Engineer: The target is a lipocalin-like domain-containing protein from Bacteroidota: MKKSFFSLPLLLAALSFTACKKDPTFEERIVGEWRSVNVKLNDNDVTSYFSLDLELQSDKDFKATLNTVNLVTGKSETTNPRGEWEADNASQEFDLTYSDTGETETYEVLEFTGEEMIVETLQGNDIIEITFERVDE

The starting antibody Fv is: VH: EVQLVQSGAEVKKPGESLKISCKGSGYTSDYVIMGWVRQMPGKGLEWMGFIKPRSLRTNYAPSFQGQVTISADKSISTAYLQWSSLKASDTAMYYCARHERGEKGSAFESWGQGTLVTVSS VL: DIQMTQSPSSLSASVGDRVTITCRASQSVSNKLAWYQQKPGKAPKLLIYAASSLQSGVPSRFSGSGSGTDFTLTISSLQPEDFATYYCQQSYEAPLTFGQGTKVEIK

Backbone model:
Amino acid sequence: MKKSFFSLPLLLAALSFTACKKDPTFEERIVGEWRSVNVKLNDNDVTSYFSLDLELQSDKDFKATLNTVNLVTGKSETTNPRGEWEADNASQEFDLTYSDTGETETYEVLEFTGEEMIVETLQGNDIIEITFERVDE
Amino acid sequence: EVQLVQSGAEVKKPGESLKISCKGSGYTSDYVIMGWVRQMPGKGLEWMGFIKPRSLRTNYAPSFQGQVTISADKSISTAYLQWSSLKASDTAMYYCARHERGEKGSAFESWGQGTLVTVSS
Amino acid sequence: DIQMTQSPSSLSASVGDRVTITCRASQSVSNKLAWYQQKPGKAPKLLIYAASSLQSGVPSRFSGSGSGTDFTLTISSLQPEDFATYYCQQSYEAPLTFGQGTKVEIK
Repeated sequence: MKKSFFSLPLLLAALSFTACKKDPTFEERIVGEWRSVNVKLNDNDVTSYFSLDLELQSDKDFKATLNTVNLVTGKSETTNPRGEWEADNASQEFDLTYSDTGETETYEVLEFTGEEMIVETLQGNDIIEITFERVDE
Repeated sequence: EVQLVQSGAEVKKPGESLKISCKGSGYTSDYVIMGWVRQMPGKGLEWMGFIKPRSLRTNYAPSFQGQVTISADKSISTAYLQWSSLKASDTAMYYCARHERGEKGSAFESWGQGTLVTVSS
Repeated sequence: DIQMTQSPSSLSASVGDRVTITCRASQSVSNKLAWYQQKPGKAPKLLIYAASSLQSGVPSRFSGSGSGTDFTLTISSLQPEDFATYYCQQSYEAPLTFGQGTKVEIK
């Protein structure tokens, strides 16, 4: 019985390019464009009143589009906040620092599949949970 | 200057409960996790787990899951490590350590002085 | 879990010697690697963060290098106060595991 083939293990090692590629960090994995598909305020679904598109750029800038509905007036508003972001690998959190106010909001990533990201932020005593889907393109 | 001050040494019997504390001072609210580390007599450092004081979520190393409880005060200035029933094998030095957000690459730059727990009958 | 293996487990050296300690991770941890010094009876002290960045107040004779799986702590000229045990720790993913330690003894 004879296995006669080229050095396939050696050829596969040569083709893998594993020496030049690193496992991505949490910071690297969350880079991209994210669209909110579910928003909860203190476990109540408020998706109809709030949507957020968030772009986390590899240069640490962010851009966002926030759509809100004022419950008193019924008026819809769109804003385009921007600024810088930072991530912390050990805690699985990221911060958005807004260019216009200098204020920082912290988001904890509760679940991450690569295509979906569930995050939580605390605003005073309020708990806001956002389910993001990665925007293809 | 960030200081972590731990509660004093404890001498206990097997089966007793215990809660030790780690109080932070001199910080600005930017820390992201508080960790606990065990060092058995003559042995190396063992990572036990952490708490995120902002959200109170915890993460345990597998060998400590279900063996201890990590918690924090709502003021987020004090973290706790707790046993419901101590064993002689829990005899060790216990350190708290704080990871601060920023450019430290998830390193623990602030450490408590340690709490010696002795469990013997 | 990511295992961290330090080498050697102990060493003896003279004042003025160059000392090198290695740390190997069981999988890539990027640059999420820290080095700590622990003297007898004392809490650990951060020396190096992010693989190669020197912590404030740490003497410049300490340096770190490496990324991915292989890391090195170097003491360029060993001093009497460097008699201690040194630990690496990865912070790439929880649990945030330590190496087993390297004891440095002065001859």

Where do they meet?

Analyst: On an acidic patch of target strands carrying Asp88, Glu93, Asp95, Glu108 and Glu120, alongside Thr106, Leu110 and Leu122. Loop residues Thr25 and Asn89 to Ser91 complete the site. All structures and outcomes here are computed, and none is measured. Numbering runs sequentially along each chain, and residues without a VH or VL label are the target's.

Engineer: The starting design is our first reference. What does VH S55G + VL S28R do?

Analyst: The modelled interface deteriorates. In CDR-H2, VH Ser55 loses its hydrogen bond to Glu108, while VL Arg28 in CDR-L1 fails to keep the serine's contact with Asp23. The pose shifts, and new contacts elsewhere apparently don't compensate.

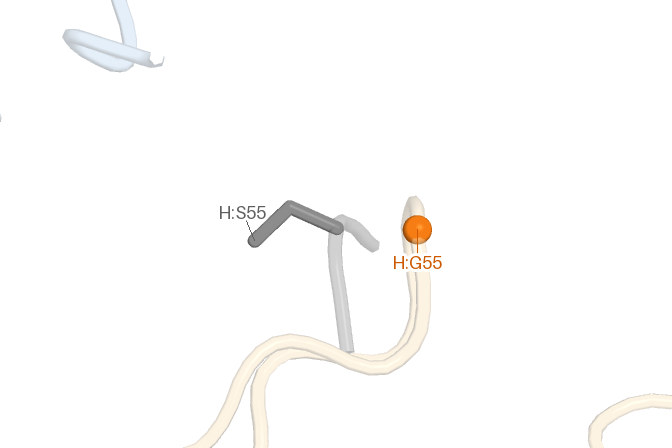
VH S55G is shown with no target residue near enough to draw; close-ups use gray for old side chains, orange for new and blue for the target. These views use one predicted model apiece and draw its polar contacts as dashes; a bond that most other predictions lack is treated as absent in the text.

Engineer: And VH S106R + VL S91N?

Analyst: Predicted binding is sharply reduced, and no reliable pose emerges. VH Ser106 in CDR-H3 hydrogen-bonds to Asp88 in the reference, and VL Ser91 in CDR-L3 grazes Asn89 and Ala90. Arginine suits an aspartate in charge, but either larger side chain might crowd this spot.

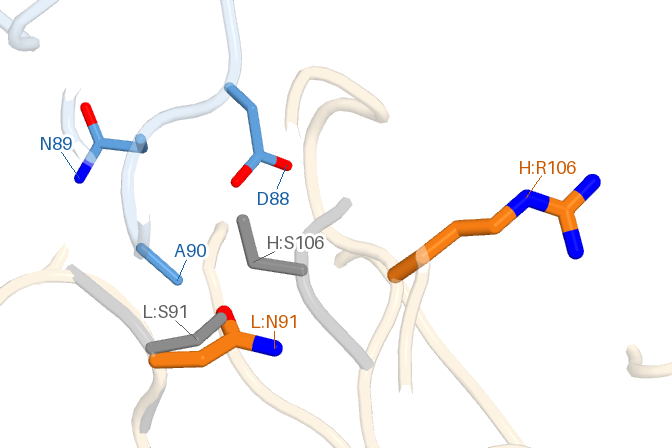
VH S106R + VL S91N, with Asp88, Asn89 and Ala90.

Engineer: What about VH R101N + S106A?

Analyst: This is expected to be a much weaker binder, with no dependable pose. The mutations remove both the salt bridges from VH Arg101 to Glu93 and Asp95 and the hydrogen bond to Asp88. Losing a positive charge beside two carboxylates is a plausible cause, though not an isolated one.

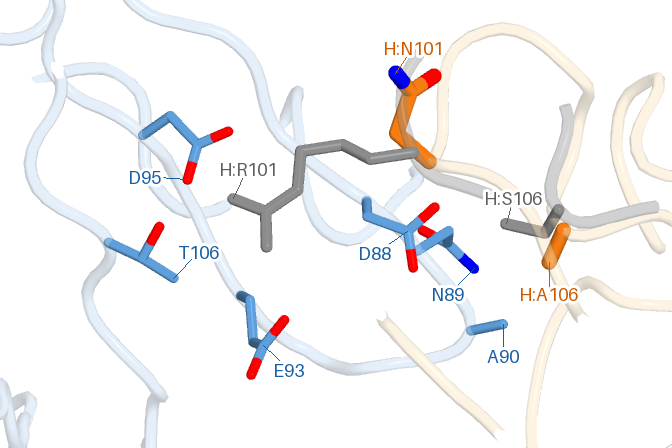
VH R101N + S106A, near Asp88, Glu93 and Asp95.

Engineer: How does VH S55I + E100D + S106F fare?

Analyst: Predicted binding is reduced. VH Ile55 rests against Leu110 and VH Phe106 against Ala90 and Ser91, replacing hydrogen bonds to Glu108 and Asp88. VH position 100 makes no lasting contact either way. The trial can't tell us which mutation costs most.

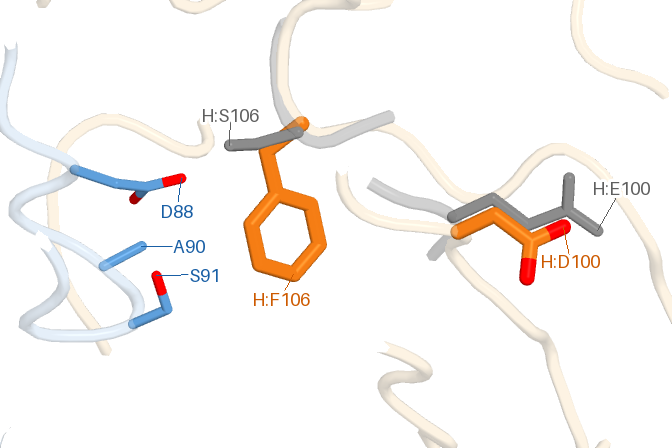
VH E100D + S106F, with Asp88, Ala90 and Ser91.

Engineer: Next is VH R54N + VL S91E + VL Y92F.

Analyst: The modelled interface deteriorates severely, leaving no trustworthy pose. In the reference, VH Arg54 hydrogen-bonds to the Thr106 backbone and touches Leu122, while VL Tyr92 engages Pro24, Thr25 and Asn89. Removing a positive charge and adding a negative one probably suits this acidic site poorly.

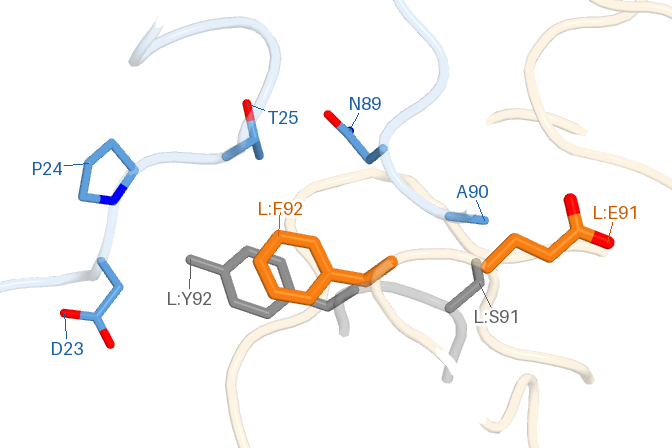
VL S91E + Y92F, near Pro24, Thr25, Asn89 and Ala90.

Engineer: What happens with VH R54E + R57S?

Analyst: Predicted binding is greatly reduced, again without a reliable pose. The salt bridges from VH Arg57 to Glu108 and Glu120 are removed, and the new glutamate could repel those same acids.

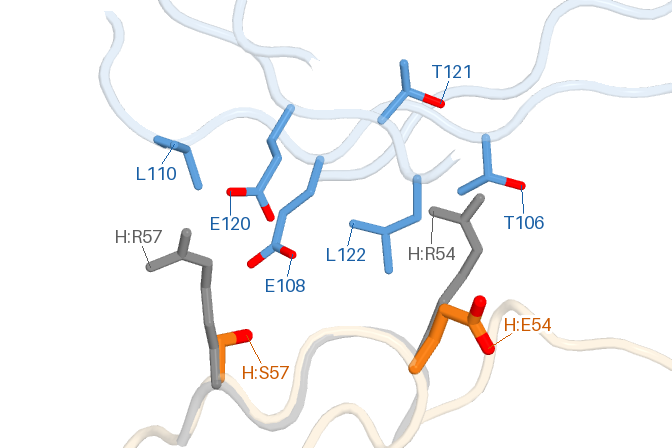
VH R54E + R57S, with Thr106, Glu108, Leu110, Glu120 and Leu122.

Engineer: And VH P53M + S55I?

Analyst: The modelled interface improves, making this the reference. VH Ile55 trades serine's hydrogen bond for packing against Glu108 and Leu110. VH Tyr31 gains contacts with Glu108 and Leu122, although VH Lys52 loses its Glu108 salt bridge. VH Met53 has no lasting target contact, but replacing proline may let the loop adjust. Since S55I also appeared in a losing trial, its partners evidently matter.

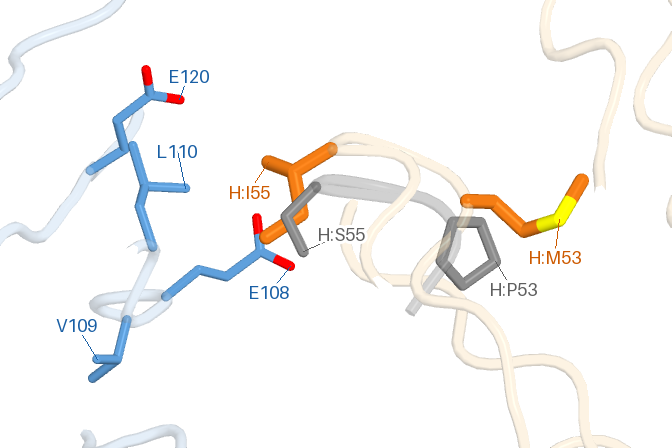
VH P53M + S55I, beside Glu108, Val109, Leu110 and Glu120.

Engineer: What does VH I33V + R101K change?

Analyst: Predicted binding is essentially unchanged, so the reference stays. VH Lys101 keeps both salt bridges, suggesting that either basic residue serves, and VH Val33 gives up only glancing contacts. VH Lys52 regains Glu108 while VH Tyr31 loses Leu122.

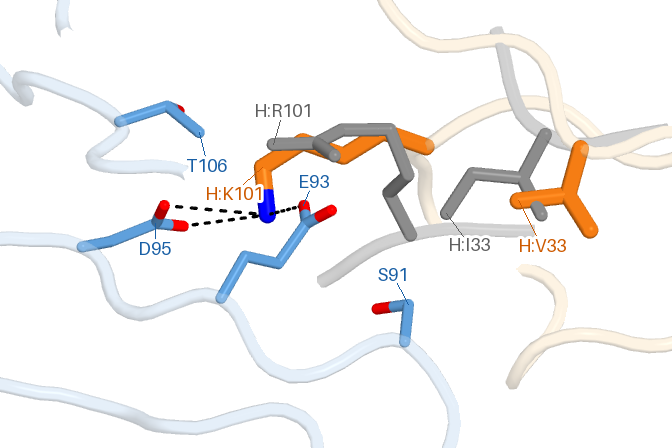
VH I33V + R101K, with Ser91, Glu93, Asp95 and Thr106.

Engineer: How about VH A107E alone?

Analyst: It is expected to be a far weaker binder, with no dependable pose. VH Ala107 has no steady hold on the target, so contacts don't explain this. Added negative charge or an altered CDR-H3 shape might, in this background.

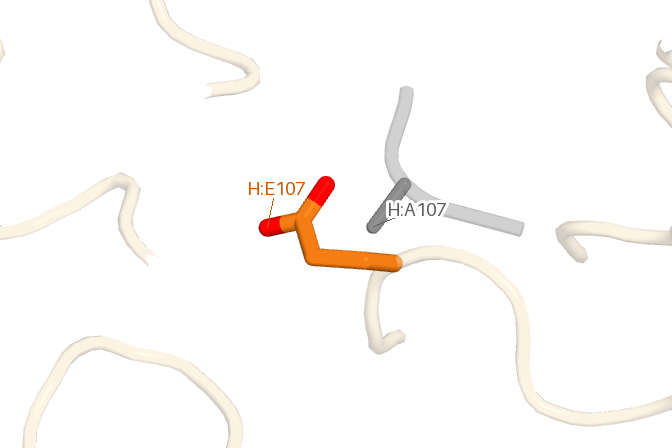
VH A107E, with no target residue near enough to draw.

Engineer: And VH Y31L, in CDR-H1?

Analyst: The modelled interface deteriorates markedly. VH Tyr31 lies against Thr106, Glu108 and Leu122 and hydrogen-bonds to the backbones of Thr106 and Leu122. Leucine keeps only the Thr106 packing, presumably lacking the ring's reach and its hydroxyl.

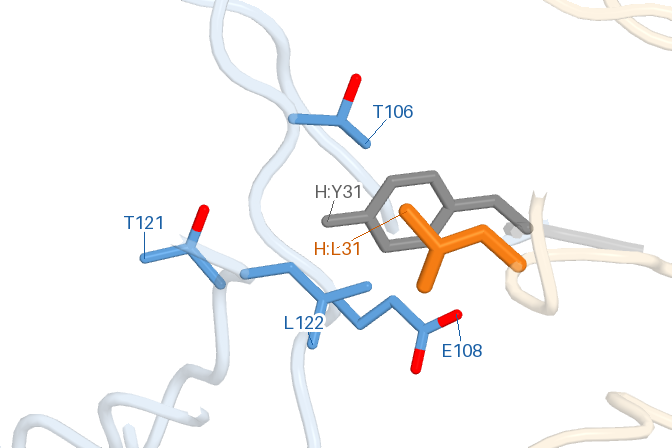
VH Y31L, with Thr106, Glu108 and Leu122.

Engineer: What comes of VH R57I?

Analyst: Predicted binding is improved, and this becomes the reference. By this stage VH Arg57 has no salt bridges, just packing and a backbone hydrogen bond with Leu110. Isoleucine keeps the packing alone. A compact hydrophobic side chain probably suits that leucine better than a flexible, charged one.

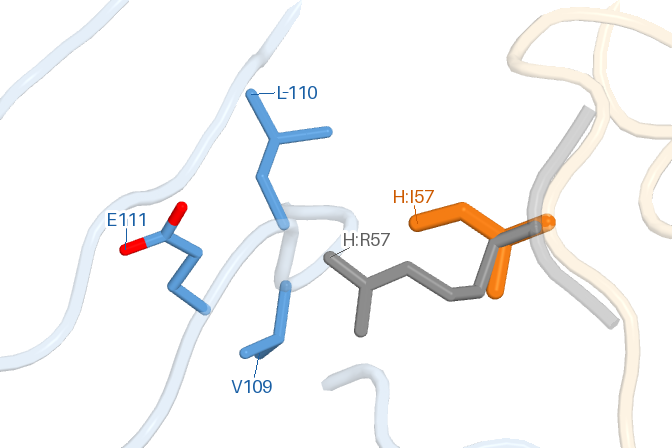
VH R57I, beside Val109, Leu110 and Glu111.

Engineer: Then VH H99K + R101K?

Analyst: We get a new reference, expected to be a stronger binder. VH His99 has by now lost its starting contact with Asp88, which lysine just reaches. VH Lys101 holds Glu93 and Asp95, and VH Lys52 recovers its Glu108 salt bridge. R101K was part of a neutral trial, so the added charge at VH 99 is the likelier contributor, though it isn't tested alone.

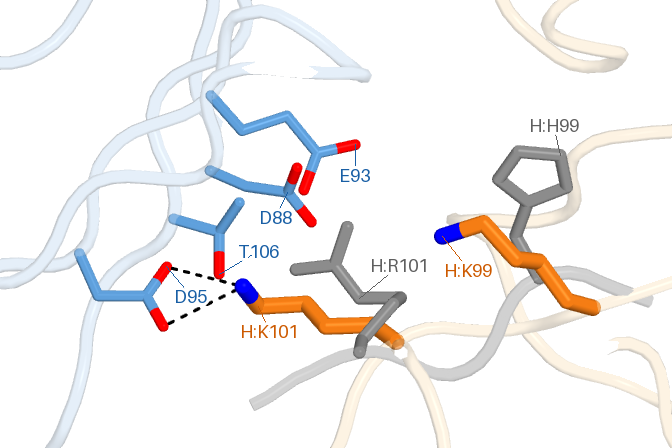
VH H99K + R101K, with Asp88, Glu93, Asp95 and Thr106.

Engineer: What about VH D30P + E103K + A107E?

Analyst: The modelled interface improves, and all three are carried forward. VH Pro30 lies against Leu122 as the aspartate did, but offers a nonpolar surface, and VH Tyr31 now packs there too. VH positions 103 and 107 have no lasting contacts before or after. A107E, so damaging alone, is tolerated here, perhaps because two other acids go and the net charge becomes more positive.

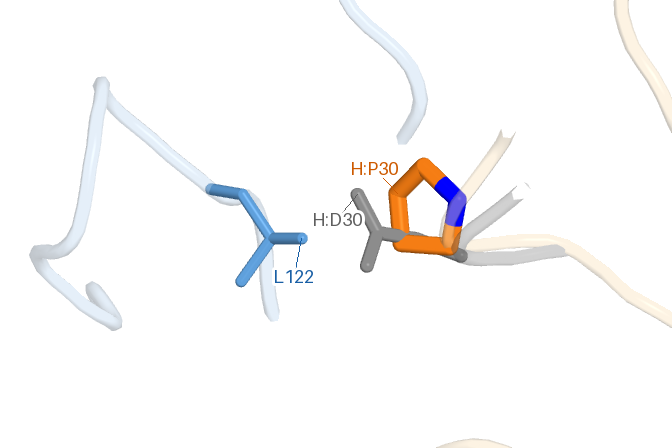
VH D30P, against Leu122.

Engineer: And VH R54V?

Analyst: Predicted binding is strongly reduced. In the current reference, VH Arg54 forms salt bridges with Glu108 and Glu120. Valine keeps the Leu122 contact but loses both bridges, which points to the charge as what matters.

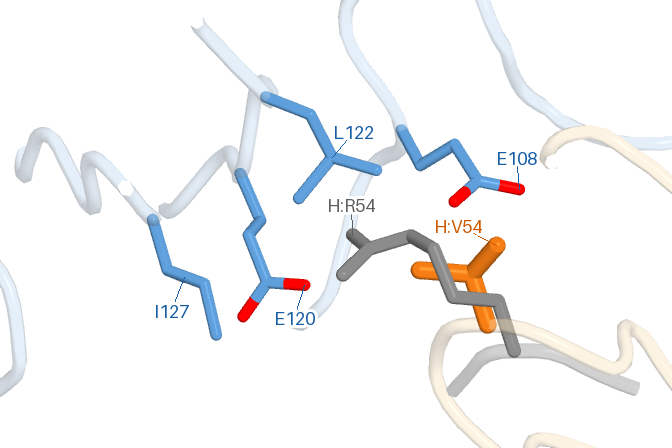
VH R54V, with Glu108, Glu120, Leu122 and Ile127.

Engineer: Over on the light chain, VL E93Q?

Analyst: Predicted binding is about the same, and the reference stands. Both side chains merely brush Thr25, Asn89 and Ala90, so this peripheral charge seems to matter little.

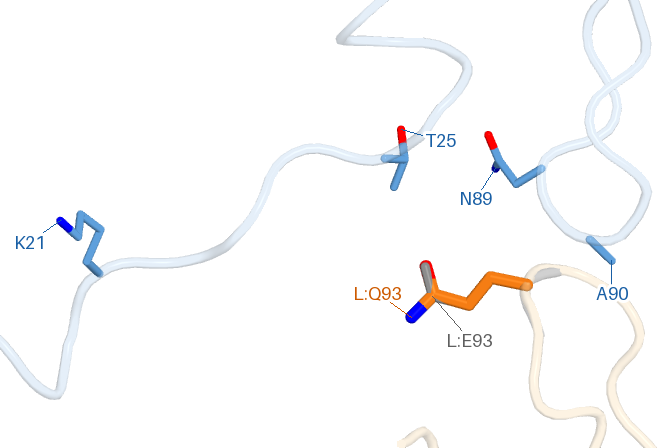
VL E93Q, near Thr25, Asn89 and Ala90.

Engineer: What does VL Y92H + E93K do?

Analyst: The modelled interface deteriorates substantially. VL His92 makes a backbone hydrogen bond to Asn89 and VL Lys93 bonds to the Asp23 backbone, but the tyrosine's packing on Thr25 is gone. That loss may outweigh the new bonds, though either mutation could be responsible.

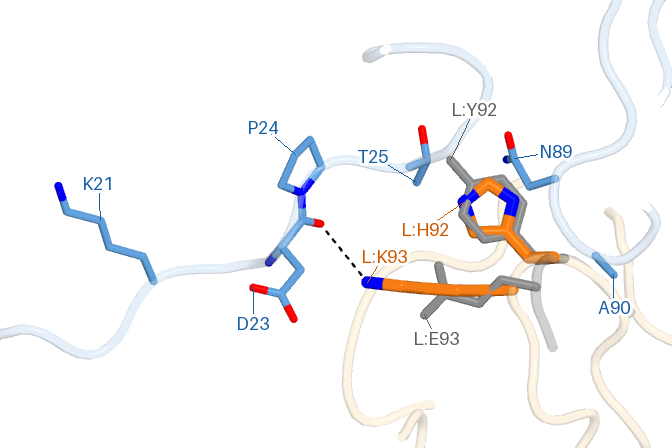
VL Y92H + E93K, with Asp23, Thr25 and Asn89.

Engineer: And VH I55T + K99T + S106D?

Analyst: This is expected to be a much weaker binder. VH Thr55 keeps Leu110 but loses Glu108. VH Thr99 gives up the salt bridge that lysine now makes with Asp88, and VH Asp106 puts a negative charge near that acid, where serine had no steady contact. Attraction there probably turns into repulsion.

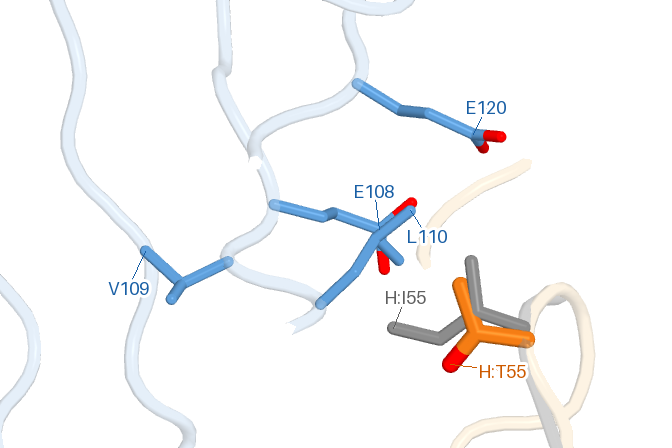
VH I55T, beside Glu108, Leu110 and Glu120.

Engineer: Which design comes out best overall?

Analyst: The one carrying VH D30P + P53M + S55I + R57I + H99K + R101K + E103K + A107E, with VL unchanged. Its pose is confidently modelled, and predicted binding is greatly improved over the start.

Its sequences are: VH: EVQLVQSGAEVKKPGESLKISCKGSGYTSPYVIMGWVRQMPGKGLEWMGFIKMRILITNYAPSFQGQVTISADKSISTAYLQWSSLKASDTAMYYCARKEKGKKGSEFESWGQGTLVTVSS VL: DIQMTQSPSSLSASVGDRVTITCRASQSVSNKLAWYQQKPGKAPKLLIYAASSLQSGVPSRFSGSGSGTDFTLTISSLQPEDFATYYCQQSYEAPLTFGQGTKVEIK

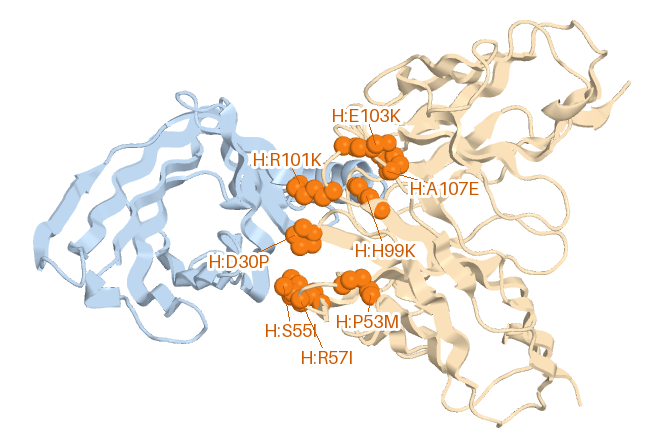
The final complex, with the target pale blue, the binder pale orange and the mutated side chains as orange spheres.

Engineer: So what does this target want from a binder?

Analyst: The predictions favor positive side chains placed against its acids: VH Arg54 at Glu108 and Glu120, VH Lys52 at Glu93 and Glu108, VH Lys99 at Asp88, and lysine or arginine at VH 101 for Glu93 and Asp95. They favor nonpolar partners for its leucines, with VH Ile55 and Ile57 at Leu110 and VH Pro30 at Leu122. Tyrosine is preferred at VH 31, spanning Thr106, Glu108 and Leu122, and less certainly at VL 92, against Thr25.

They disfavor shrinking those tyrosines, removing the bridging charges, or placing acids near Asp88 or Glu108. Every variant replacing VH Ser106 fares worse, though always with other mutations present. Positive charge appears most useful where it has an acid to pair with.